The target was a DUF2218 domain-containing protein from Cellvibrionaceae: MQTWTSRAAVELPAPARTLRRLCKHFSHKVRAQWQETTGEVDFGIGVCEFHAEAGILHCLCRARSETDLQDIEETIERHLGPMSGLTGAPPTPRWQR

The starting binder was a 126-residue nanobody: EVQLVESGGGVVQPGGSLRLSCAASGFTISEKDMYWYRQAAGIERELIASIKKDGTTNYVDSVKGRFTISRDNSENTMYLQMNSLRAEDTGLYYCARDTIPNRGGGPTPDSEFTYWGQGTLVTVSS

Numbering is sequential along each chain and follows no antibody scheme. The site was mostly helical, offering the target's acidic D71 and E74, basic K29 and R78, histidines H25 and H79, and nonpolar surface at F26 and loop residues F43 and I45. The nanobody met it through CDR1 and CDR3. Every structure and binding outcome described here was computed, not measured.

On a quick pass, K32->R in CDR1 seemed to help predicted binding greatly. Both lysine and arginine formed salt bridges with target D68 and D71, so those pairings alone did not explain the gain. Elsewhere, binder T99 and I100 picked up target T75 and the binder's S111 backbone reached target R78, while some contacts lapsed, including binder E31's hydrogen bond to target T67. Arginine's broader charged group may have seated the loops better. This mutant became the template.

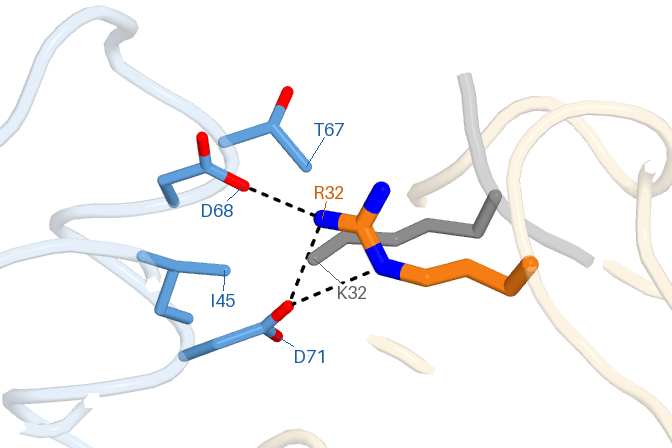
K32->R is shown with the old side chain gray, the new one orange, and target I45, T67, D68 and D71 blue. Here and below, any dashes link polar atoms that lie close in one sampled model; only those that persist from model to model count as bonds in the text.

My read on D98->I with T99->L, both in CDR3, was a probable gain in predicted affinity. D98 had lacked a steady partner, and I98 only grazed target D71. Position 99 traded a hydrogen bond to target T75 for packing against D71 and R78. The pose shifted too: binder R32 left target D68 for T67 and Q70, and binder R97 added a salt bridge to target E74. Neither mutation could be credited alone, and both entered the template.

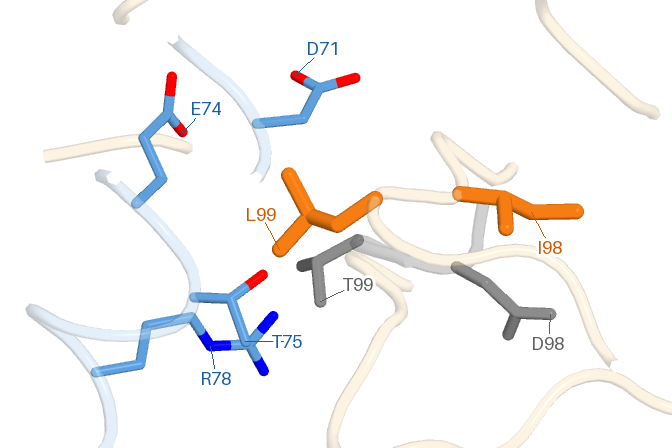
D98->I and T99->L are shown with target D71, E74, T75 and R78.

What E112->W did to this binder was lower its predicted affinity sharply. The CDR3 glutamate had hydrogen-bonded to target H25 and H79, whereas the mutant could not be placed reliably. A bulky indole cannot accept hydrogen bonds as a carboxylate does, which probably mattered here.

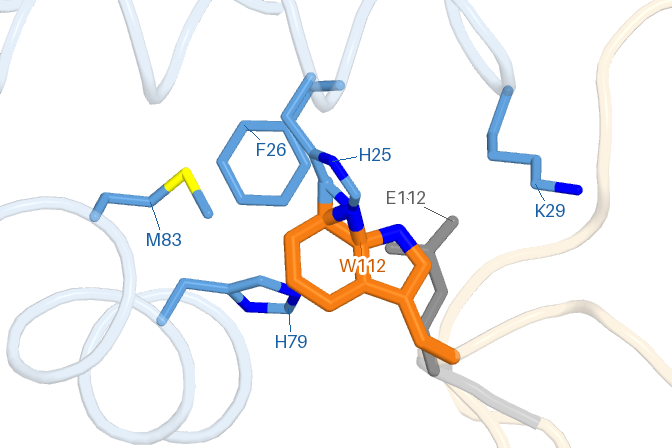
E112->W is shown with target H25, F26, K29 and H79.

It would seem that R32->L with L99->V left modelled affinity far lower. No dependable pose emerged. The pair removed the charge facing target D71 and shortened the side chain lying against target D71 and R78, but this mutant could not apportion the damage.

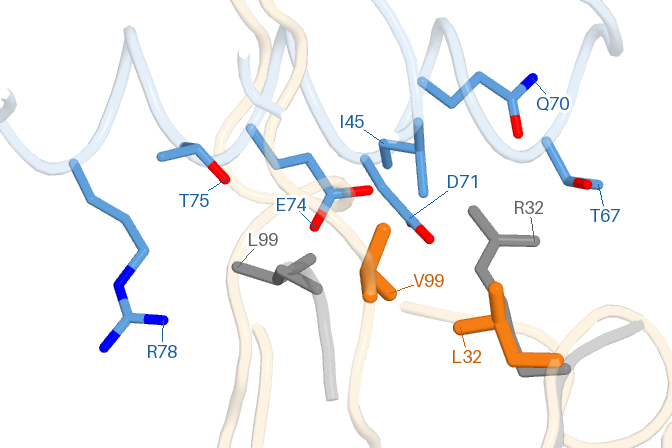
R32->L and L99->V are overlaid on the template's pose near target T67, Q70, D71 and R78.

What R97->K produced in CDR3 was weaker predicted binding. Arginine had bridged target D71 and E74, while lysine held only E74, and binder R32 and L99 lost some contacts as well. Since the charge was unchanged, the reach and spread of the guanidinium group likely made the difference.

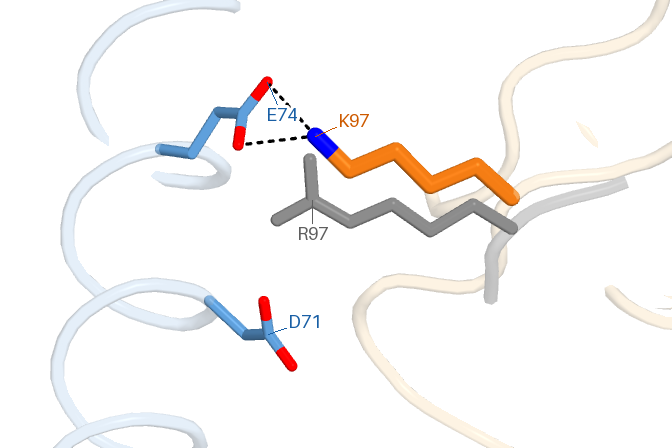
R97->K is shown with target D71 and E74.

Following R32->L alone, the modelled complex showed severely impaired binding. Arginine had rested against target T67, hydrogen-bonded to Q70 and paired with D71. Leucine can offer only packing, and the binder found no settled position. This mutation was therefore enough for a large loss even without L99->V.

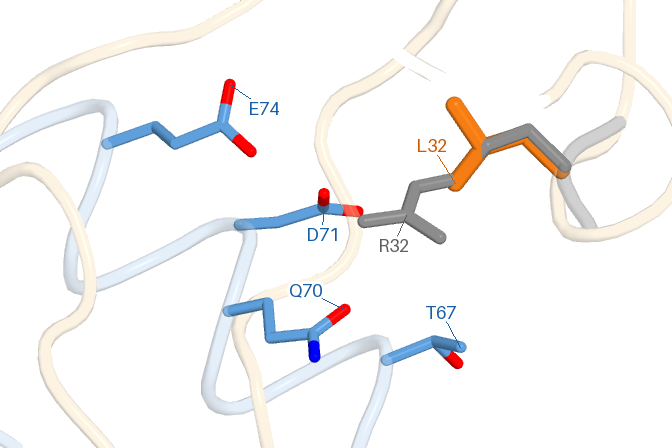
R32->L is overlaid on the template's pose near target T67, Q70, D71 and E74.

At a glance, R97->S with P101->K seemed to hurt predicted binding badly. Serine lacks the length and charge that had linked R97 to target D71 and E74, and lysine replaced a rigid CDR3 proline nestled against target I45. Either could have contributed, and there was no trustworthy pose to inspect.

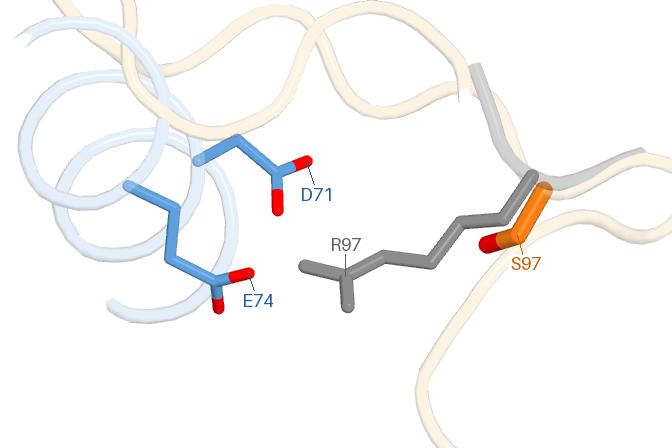
R97->S is overlaid on the template's pose near target D71 and E74.

I read R32->S as a large loss in computed affinity. The binder's placement became uncertain. Serine is polar, but uncharged and probably too short to span target T67, Q70 and D71. Taken with lysine and leucine, it suggested that this position needed both arginine's charge and its shape.

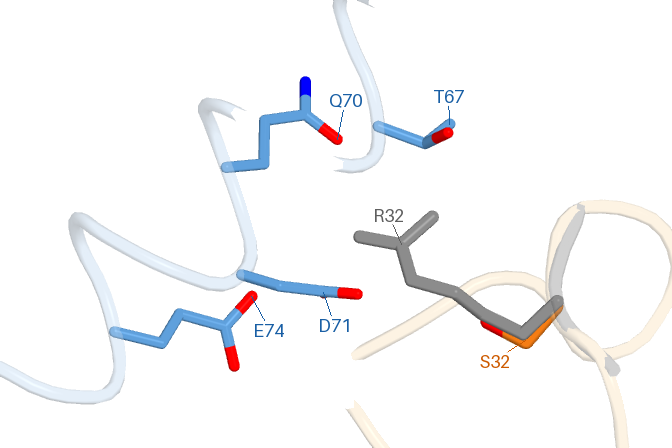
R32->S is overlaid on the template's pose near target T67, Q70, D71 and E74.

The effect of L99->W on this binder was a steep fall in predicted affinity. Leucine had fitted against target D71 and R78, while tryptophan yielded no reliable arrangement of the chains. Its rings were perhaps too large for the space beside the target helix.

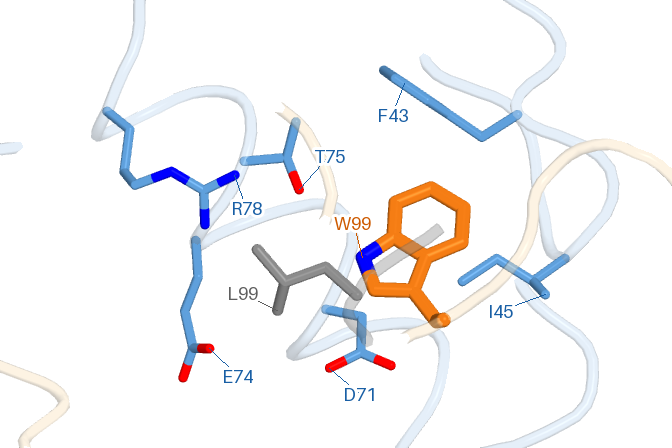
L99->W is shown with target D71, E74, T75 and R78.

It appeared that F113->R in CDR3 left expected affinity much lower. Phenylalanine had packed against target F26, K29 and T75, and arginine retained only K29. Binder D110 also stopped packing against that lysine. The likely costs were lost nonpolar contact and a positive charge placed beside another.

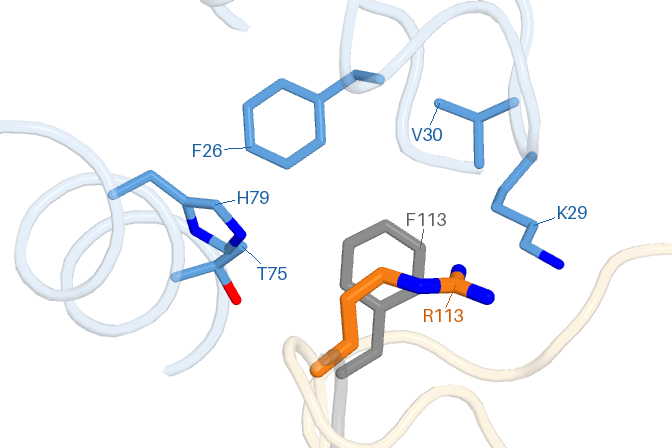
F113->R is shown with target F26, K29, T75 and H79.

What L99->H and Y115->D produced together was far weaker predicted binding. The template's Y115, in CDR3, had hydrogen-bonded to target E74 and, like binder L99, leaned on target R78. The mutant had no convincing pose. Aspartate may have repelled E74, and histidine may have packed less well than leucine, but the effects were not separated.

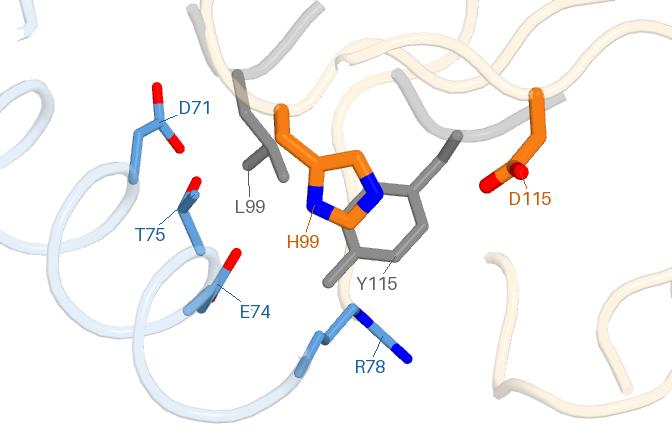
L99->H and Y115->D are shown with target D71, E74, T75 and R78.

After L99->I, the complex showed greatly impaired binding in the prediction. Isoleucine still touched target D71 but no longer R78, whose hydrogen bond to the binder backbone moved from T114 to E112. As the two side chains are isomers, shape was the probable cause, with isoleucine branching closer to the backbone.

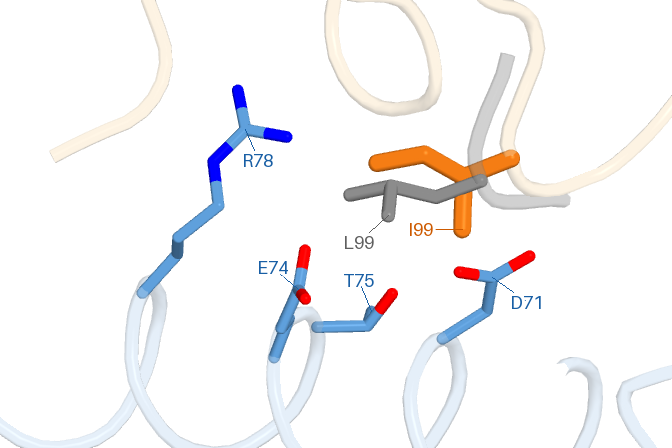
L99->I is shown with target D71, E74, T75 and R78.

A quick look at F113->K suggested that it hurt predicted binding severely. With the ring gone from target F26, K29 and T75, the binder could not be positioned with confidence. Like arginine, lysine apparently put a flexible cation where a flat, nonpolar group fitted better.

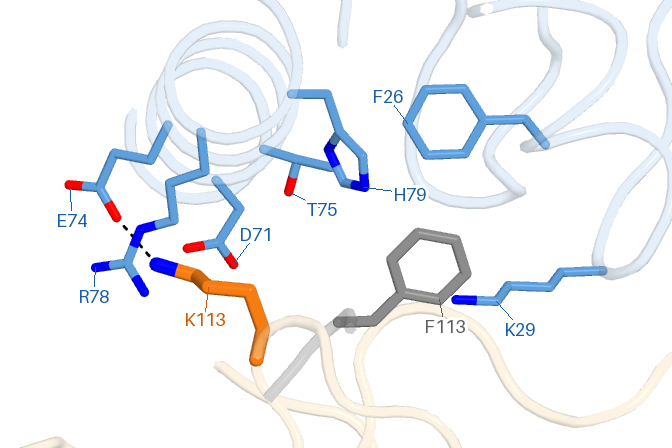
F113->K is shown with target F26, K29, T75 and H79.

My read on E112->D with T114->G was a heavy loss in modelled affinity. Aspartate kept the hydrogen bond to target H25 and gained a salt bridge to K29, but merely packed against H79. Glycine preserved the backbone hydrogen bond to target R78. The shorter acid, a floppier CDR3, or both might have been responsible.

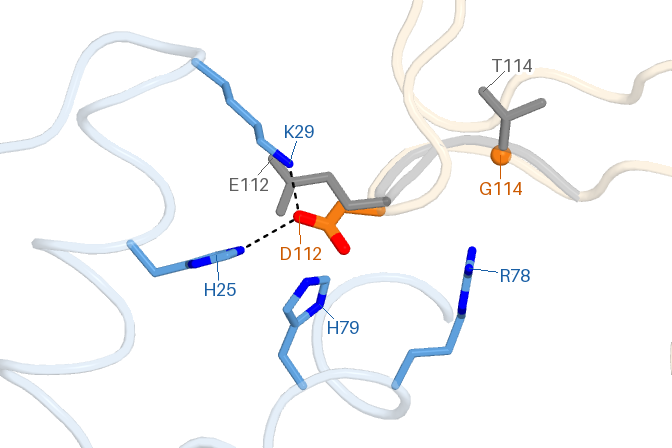
E112->D and T114->G are shown with target H25, K29, R78 and H79.

What T114->V did to this binder was raise its predicted affinity. The backbone hydrogen bond to target R78 persisted, and the contacts offered no explanation. Valine keeps threonine's branched shape while exchanging a hydroxyl for a methyl, which may have suited the loop itself. V114 joined the template.

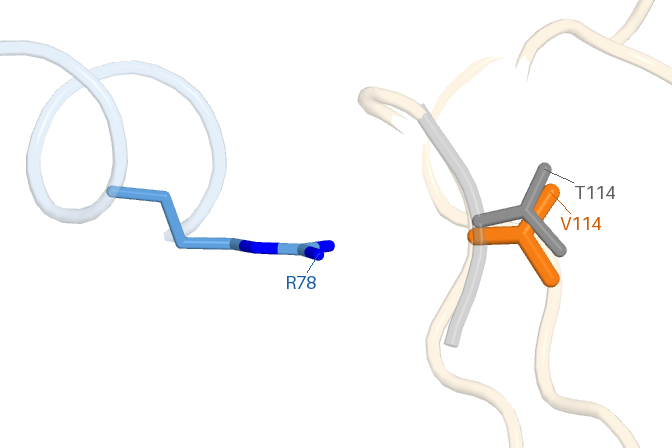
T114->V is shown with target R78.

It would seem that P101->I left computed affinity lower. Proline had sat against target I45, whereas isoleucine made no lasting contact. New links from binder R103 and E112 to target K29 evidently did not compensate. The proline ring may also have helped hold CDR3 in shape, and the template kept it.

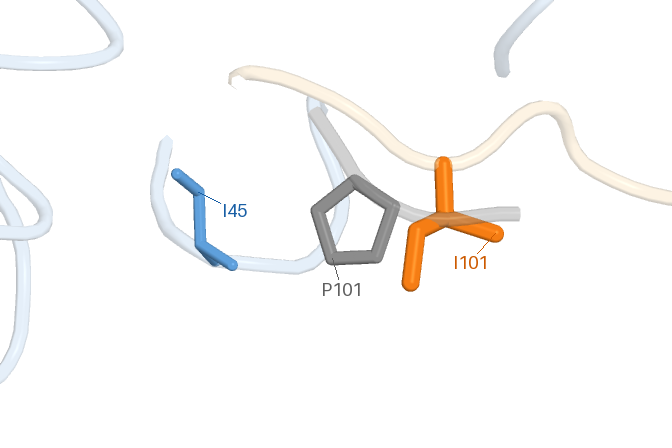
P101->I is shown with target I45.

The best design carried K32->R, D98->I, T99->L and T114->V, had a confidently modelled interface, and was predicted to bind far better than the start: EVQLVESGGGVVQPGGSLRLSCAASGFTISERDMYWYRQAAGIERELIASIKKDGTTNYVDSVKGRFTISRDNSENTMYLQMNSLRAEDTGLYYCARILIPNRGGGPTPDSEFVYWGQGTLVTVSS

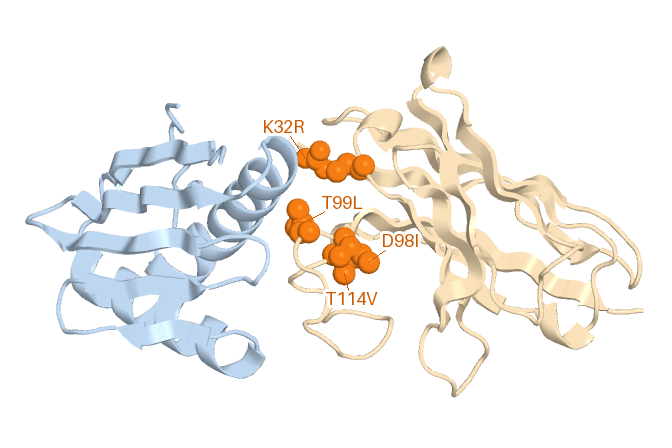
The final complex is shown with the target pale blue, the binder pale orange, and side chains that differ from the start as orange spheres.

The predictions favored arginine at binder positions 32 and 97, facing the target's acidic stretch around D71 and E74. They favored leucine at 99 against target D71 and R78, proline at 101 against target I45, glutamate at 112 reaching target H25 and H79, and phenylalanine at 113 on target F26, K29 and T75. Valine was preferred at binder position 114, which bonded through its backbone. Binder I100, R103, D110 and Y115 also contacted the target, though none was varied alone.

The changes to avoid, by the same predictions, were short or neutral replacements for binder R32, tryptophan at 99 or 112, and positive charge at 113. Even R97->K and L99->I lowered expected affinity, so this target appeared to want particular side-chain shapes as well as matching charge and polarity.